A tryptophan, its broad indole ring offered from a strand, was the landmark of this site on a minor tail protein. Around it lay small polar side chains, acidic and basic loops, a second tryptophan and a helix bearing a tyrosine. The binder was a 116-residue nanobody.

Target sequence: MDEQIYVRSRRALHAVAELLIAGPQYRQHGTIRLRAVPQGFGGVQWPVSVVGAELVWEEGKAPLQGTYRELGQLAGVEAEAPKDVYKDTTGVDPDSVTDIDPEAARLVGDWFALGDKALRTFAPDVTPVLWPEHFDLSITIDEVNYGVSPGDSFHQGPYAYVGPWTPRTGDFWNAPFGAYRPHAEVNSDATLLEFFEQGRKALE

Starting nanobody: EVQLVESGGGLVQAGGSLRLFCAASGFTFSDYIIAWLRQAPGKRREWVALIYLNGDAEYADSVKDRFTISRDNAKNTVSLQMNSLKPEDTAIYFCARMDGSRVNLWGQGTQVTVSS

In silico complex, binder last:
Amino acid sequence: MDEQIYVRSRRALHAVAELLIAGPQYRQHGTIRLRAVPQGFGGVQWPVSVVGAELVWEEGKAPLQGTYRELGQLAGVEAEAPKDVYKDTTGVDPDSVTDIDPEAARLVGDWFALGDKALRTFAPDVTPVLWPEHFDLSITIDEVNYGVSPGDSFHQGPYAYVGPWTPRTGDFWNAPFGAYRPHAEVNSDATLLEFFEQGRKALE
Amino acid sequence: EVQLVESGGGLVQAGGSLRLFCAASGFTFSDYIIAWLRQAPGKRREWVALIYLNGDAEYADSVKDRFTISRDNAKNTVSLQMNSLKPEDTAIYFCARMDGSRVNLWGQGTQVTVSS
């Protein structure tokens, strides 16, 4: 997949999560926490989700096309980010066109689903949370953040990370926040789980 | 220097109350979500409460309706009012600075012990 198409699409999906899921959920229920679902992501207390390349709600579904406001109108929600809840919202105008490549949307959804499965296997007593500010799925245990991201300013493509609260040095610790692996290195149940286990073992 | 410092911990009888404080220095406090976490003996560290930039809060189910988190951006402090304390609330309590999903600053903690 063209990197520019992927990056454009993941940023637009981030705006969907913020404007159509986290914002409305926050206004109704007071939480911005999201979750992975099969092939996508959704609210923990909100019936709107992204599944594959579609917006899905209780009464229907639609392709991720048109403006964020138009998608919100179809789902019966006001497209607006959580206001004054966290500093760095996407800043996306709800009247902008979403412009999401469907294959990129499926990749992001599949990545969150794989991450959720690996994190739940790795730490079965901790529920992963998808956070809208950085659009990543993570857990925190024993002063370490473990997670997966569809990409950001640090790394434009999908990646997994291990981020101890206390800085570490050594070959395993290849990022400013700890350790990361691009998706190509950890794109299976076994390889992703092994990366998280390597992180835990390196911190023992 | 950039730091968080907890205070207000101590020994209290079950049913009692305590107020914890977290003082922040060295960063723009009003830009961050602040959380309280706790670690009971032999348990993993767990979140207790968090407070958004606008002062709205979330609570773990185990403390909801008993604990209240608040922030004072002018004084760079967060507090945790803990009422109706139970022996299960015995833990070291930490405040933490969040950056998205990631905690990237925390204090040394303050001990709370609830006697039965």

All structures and binding effects here were computed, and none was tested in an experiment. Numbering runs sequentially along each chain, not by an antibody scheme. Every swap was made in the nanobody, and each mutant was compared with the reference, the best design up to that point.

## Mutant 1: Y52W and V103I

In CDR2, Y52 lay against the target's Y26, I32 and V85; in CDR3, V103 touched target W165 and hydrogen-bonded through its backbone to N145. With both enlarged, predicted affinity decreased. No reliable binding arrangement emerged; crowding at either position was possible.

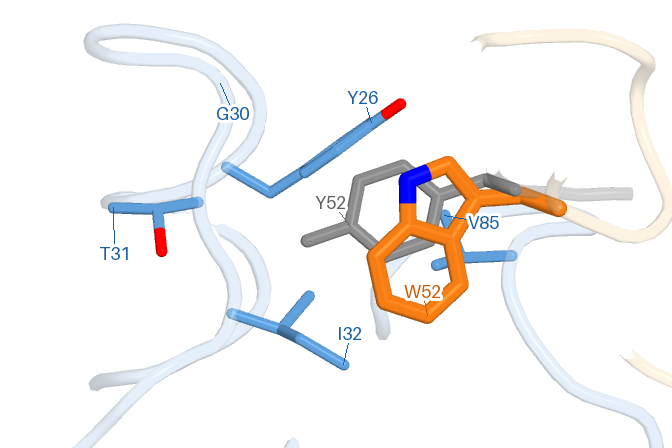
Y52W near target Y26, I32 and V85, with the old side chain gray, the new one orange and target residues blue. In every panel, a dashed line is a polar contact in that particular model; some don't hold up in repeat predictions, and the text doesn't count them.

## Mutant 2: L50G and Y52V

L50, in CDR2, only grazed target R33 and W131, while Y52 rested on Y26, I32 and V85. This mutant came out ahead in the prediction and became the reference. G50 made no lasting contact, and V52 kept only target V85. The binder's N54 gained a hydrogen bond to the backbone of target K83, and its R44 reached target D142, although W47 and L53 gave up some contacts. Smaller side chains may have let the nanobody settle differently.

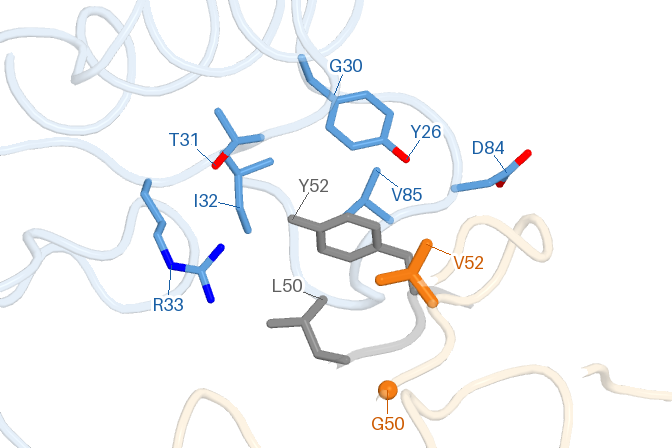
L50G and Y52V beside target Y26, I32, R33 and V85.

## Mutant 3: D99I and S101L

In CDR3, D99 brushed target H134, while S101 lay on target W131 and hydrogen-bonded to N145. The doubly hydrophobic mutant was expected to be a much weaker binder. It could not be placed with confidence, perhaps because this partly polar surface suited one or both larger side chains poorly.

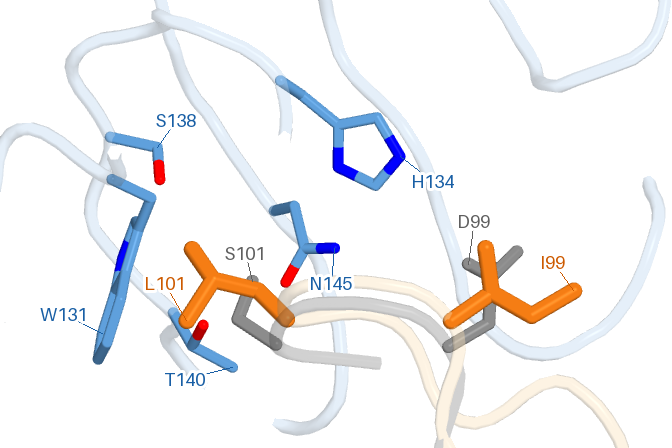
D99I and S101L with target W131, H134 and N145.

## Mutant 4: V52F

V52 touched only target V85. Phenylalanine came out behind in the prediction, even though its ring reached target Y26 as well. The neighboring L53 traded target D84 for K87, suggesting that the ring shifted CDR2 into a less favorable fit.

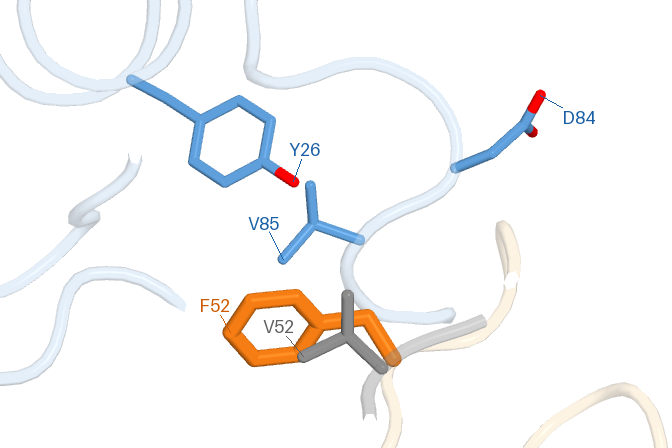
V52F with target Y26, D84 and V85.

## Mutant 5: G100E and V103G

G100 skimmed the target's E133 and H134, and V103 leaned on its W165. Predicted affinity fell sharply, leaving no dependable model of the complex. Glutamate may have been repelled by E133, while glycine removed the side chain that met W165.

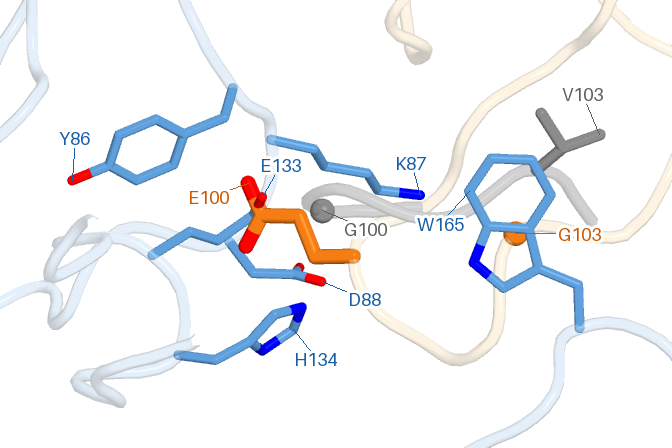
G100E and V103G, overlaid on the earlier design's pose, near target E133, H134 and W165.

## Mutant 6: G100L and V103G

Here G100, beside target E133 and H134, became leucine, and V103 again lost the side chain touching target W165. This pair finished far behind in the prediction, with no convincing placement. Charge repulsion could not explain both mutants; the shared V103G or bulk at position 100 could.

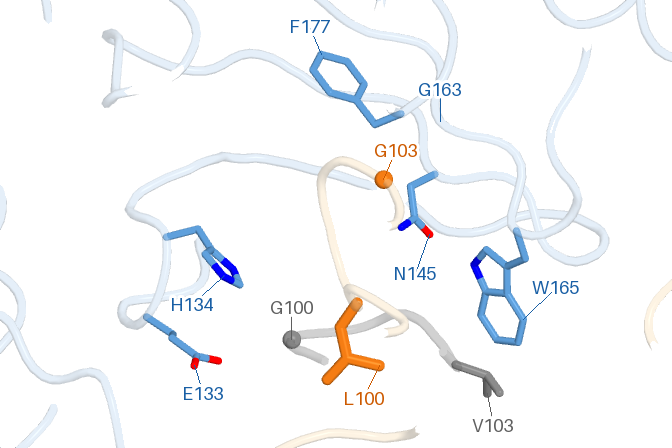
G100L and V103G with target E133, H134 and W165.

## Mutant 7: L53N

L53, in CDR2, nestled against the target loop at D84, V85 and Y86. Asparagine caused a large decrease in predicted affinity, and the binding mode became uncertain. Similar in size but polar, it probably could not replace leucine's hydrophobic packing.

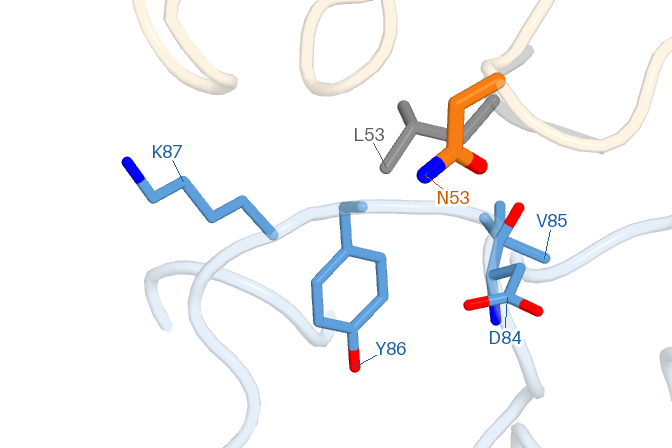
L53N, laid onto the earlier design's pose, beside target D84 through K87.

## Mutant 8: S101V

S101 touched target W131 and hydrogen-bonded to N145. With valine, predicted affinity increased, and the swap entered the reference. V101 kept the W131 contact without the hydrogen bond, so better packing of a compact nonpolar group on the indole presumably outweighed that loss.

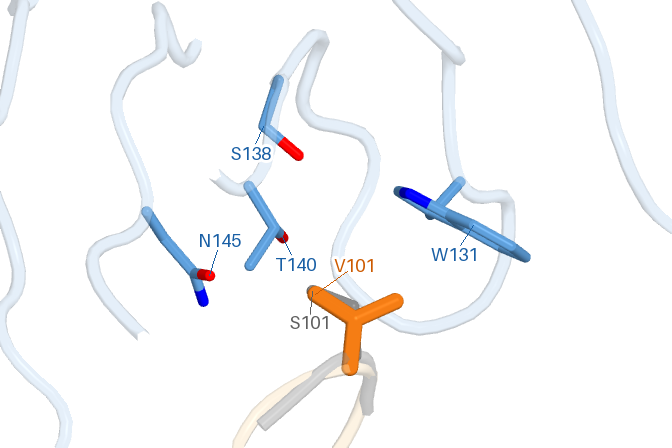
S101V with target W131, S138 and N145.

## Mutant 9: N54R

N54, in CDR2, hydrogen-bonded to the backbone of target K83, packed against D84 and paired backbones with it. The arginine mutant was expected to bind far more weakly and had no trustworthy pose. Despite the acidic D84 nearby, a long cation probably could not reproduce asparagine's close fit.

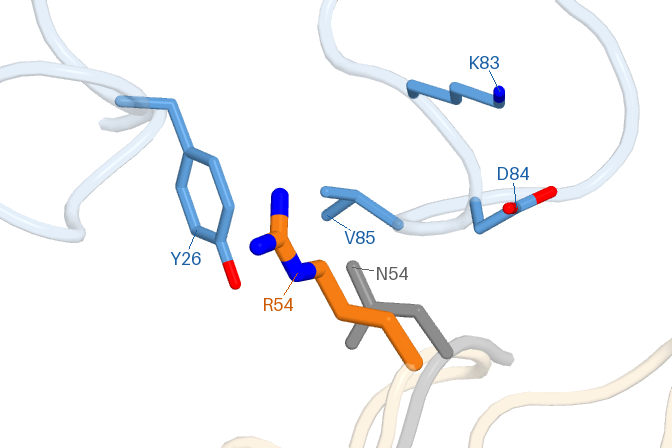
N54R near target K83, D84 and V85.

## Mutant 10: N54D and D56E

N54 engaged target K83 and D84, while D56, also in CDR2, hydrogen-bonded to target Y26. The prediction put this mutant far behind and gave it no clear position on the target. Aspartate lacked asparagine's side-chain hydrogen-bond donor and brought negative charge near D84, but the longer E56 might also have contributed.

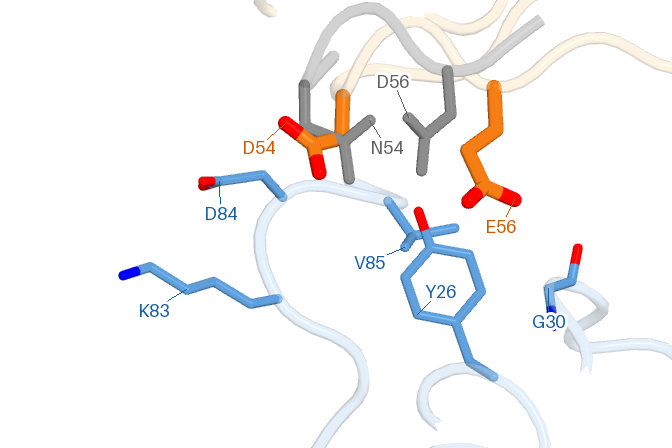
N54D and D56E with target Y26, K83 and D84.

## Mutant 11: L53Y

In the current reference, L53 spanned the target loop from D84 to K87. Tyrosine lowered predicted affinity greatly, and no credible complex resulted. Taken with L53N, this suggested a spot selective for both shape and nonpolar character.

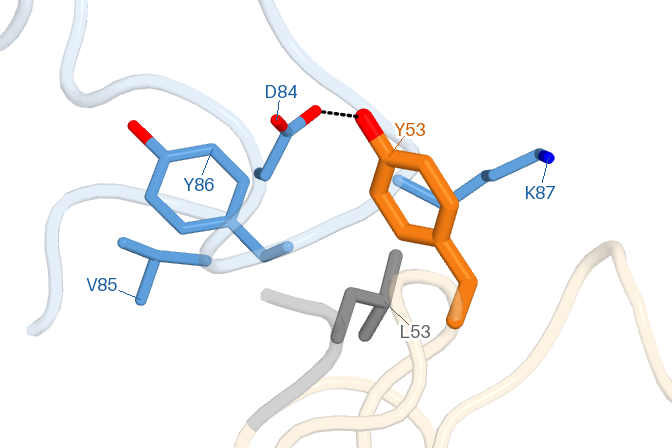
L53Y against target D84, V85, Y86 and K87.

## Mutant 12: V52Y and V101S

V52 contacted target V85, and V101 target W131; both returned to their starting identities. The mutant was expected to be a much weaker binder, with no well-defined pose. It differed from the starting nanobody only by L50G, so that swap alone was unlikely to explain the earlier gain.

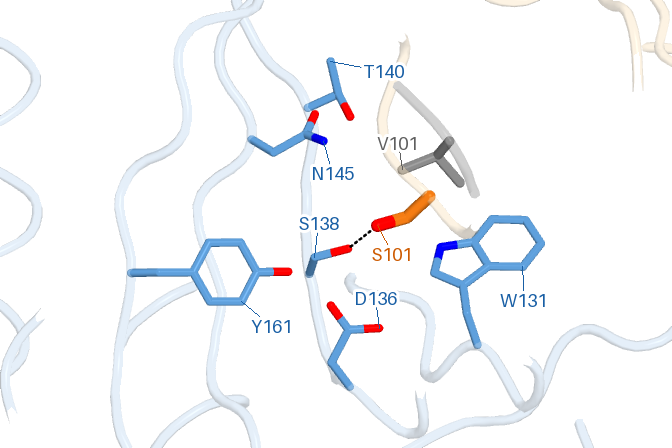
V101S with target W131, S138 and N145.

## Mutant 13: D56E and D99A

D56 hydrogen-bonded to target Y26, whereas D99 made only glancing contact with target H134. Predicted affinity dropped steeply, and the nanobody's placement was unresolved. The extra methylene may have spoiled the bond to Y26, or D99 may have helped shape CDR3.

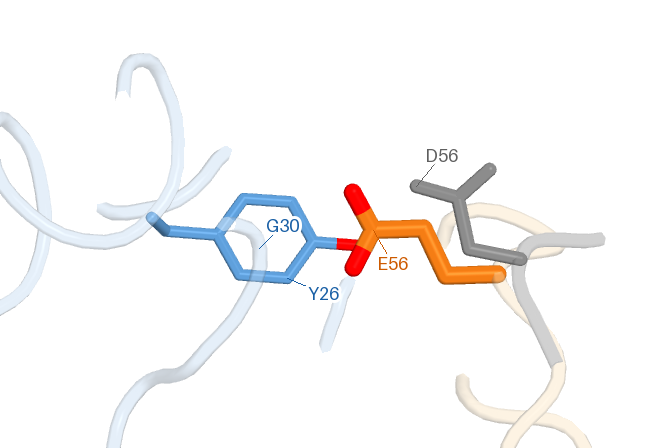
D56E, superimposed on the earlier design's pose, near target Y26 and G30.

## Mutant 14: D99P and R102G

D99 sat at the edge of target H134. R102, also in CDR3, lay along target W165 and hydrogen-bonded to the backbones of G163 and F177. This mutant trailed by a wide margin in the prediction and yielded no reliable complex. Glycine removed arginine's reach, and proline may have distorted the loop.

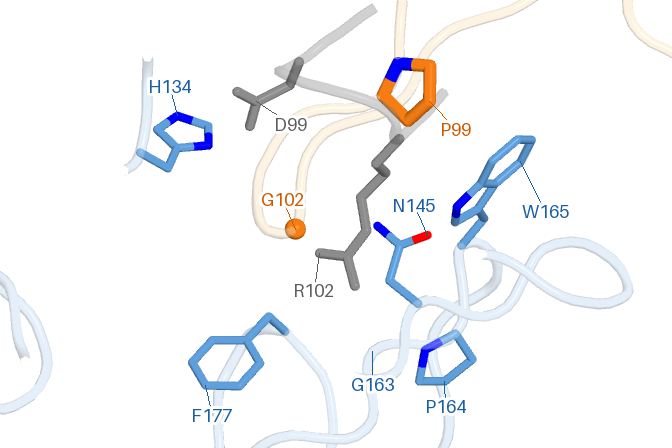
D99P and R102G, overlaid on the earlier design's pose, with target H134, G163, W165 and F177.

## Mutant 15: V101F

V101 rested on target W131. Phenylalanine made for a much weaker predicted binder. It still touched W131 and also met target D136 and N145, while the binder's D31 lost its salt bridge to target K87. A large ring pressed against polar residues may have displaced the nanobody.

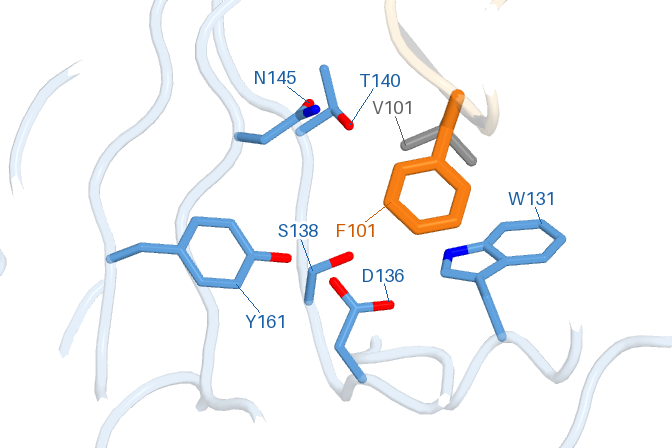
V101F with target W131, D136 and N145.

## Mutant 16: L53G and R102K

L53 covered target D84 through K87, and R102 contacted target G163, W165 and F177. A large loss of predicted affinity followed, with no assured binding mode. Glycine removed leucine's packing, and lysine kept the charge without arginine's flat, multiply donating guanidinium; either could have been responsible.

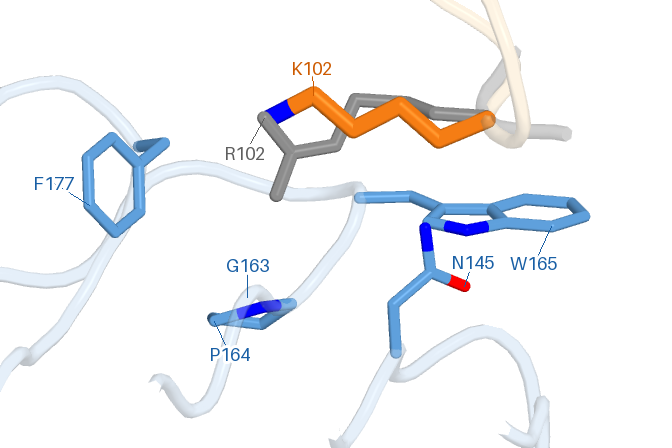
R102K, laid onto the earlier design's pose, near target G163, W165 and F177.

## Mutant 17: G100S and V101N

G100 lightly touched target E133 and H134, and V101 packed against target W131. The mutant was expected to be a stronger binder and became the reference. S100 hydrogen-bonded through its backbone to target E133. N101 kept the W131 contact, bonded to S138 and used its backbone to bond to N145, while the framework's W106 reached target E143. The pair seemed to combine packing with polar complementarity, though neither swap was tried alone.

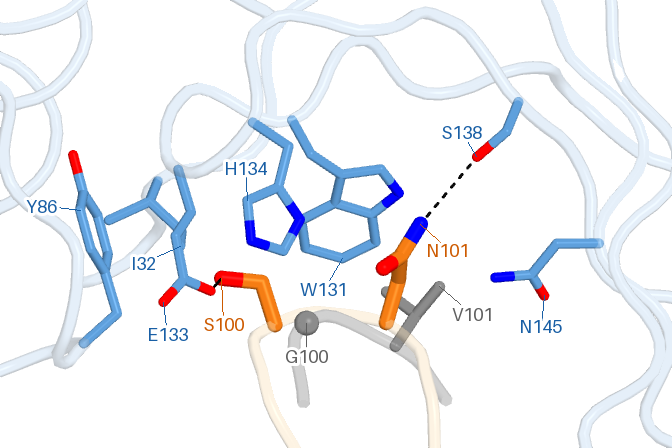
G100S and V101N with target W131, E133, S138 and N145.

## Mutant 18: I33K

I33, in CDR1, scarcely reached target V85 and Y86. Predicted affinity was essentially unchanged, and the reference was kept. Lysine found no steady partner, consistent with a position at the margin of the interface.

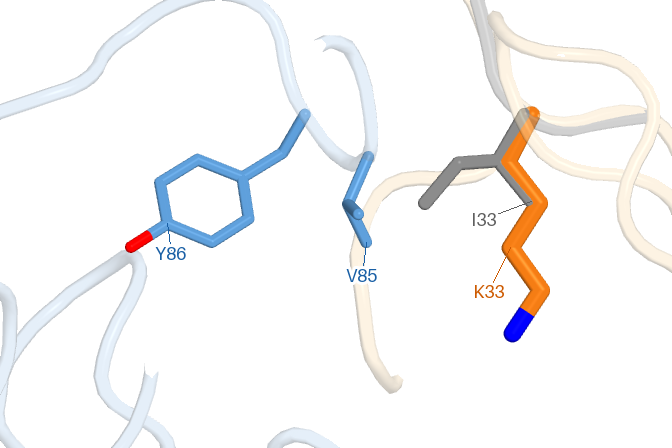
I33K near target V85 and Y86.

## What the predictions favored

Mutant 17 was the best design overall, carrying L50G, Y52V, G100S and S101N relative to the start. Its predicted affinity was far higher, and its interface was modelled with confidence.

Final nanobody: EVQLVESGGGLVQAGGSLRLFCAASGFTFSDYIIAWLRQAPGKRREWVAGIVLNGDAEYADSVKDRFTISRDNAKNTVSLQMNSLKPEDTAIYFCARMDSNRVNLWGQGTQVTVSS

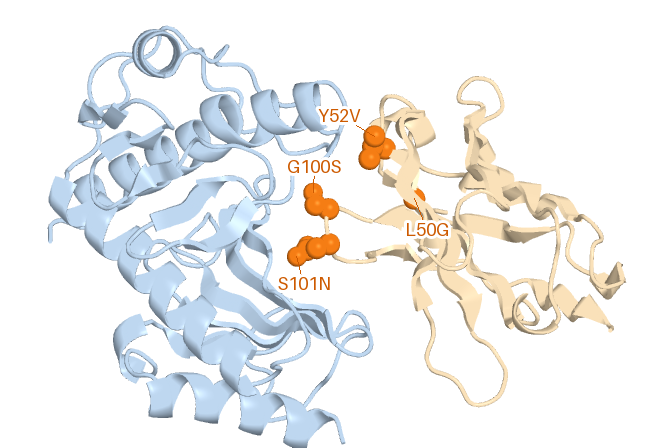
The final complex, with the target pale blue, the nanobody pale orange and side chains that differ from the start as orange spheres.

Against the target's K83–K87 loop, the predictions favored a closely fitted CDR2: valine at binder position 52, alongside G50, then leucine at 53 and asparagine at 54. Aromatic rings at 52, asparagine or tyrosine at 53, and arginine at 54 were disfavored.

At target W131, they favored a compact residue at binder position 101: valine, or better still asparagine paired with S100, which also engaged S138, N145 and E133. The binder's R102, V103 and W106 gathered around target W165. Its R44, R45 and E58 formed salt bridges with target D142, E143 and R33, respectively, though these were never varied.

Binder D56, D99, R102 and V103 seemed worth keeping, with the caveat that they were changed only in double mutants. Above all, the predictions argued against adding bulk merely to gain contacts: phenylalanine at binder position 52 or 101 touched more of the target, yet lowered predicted affinity.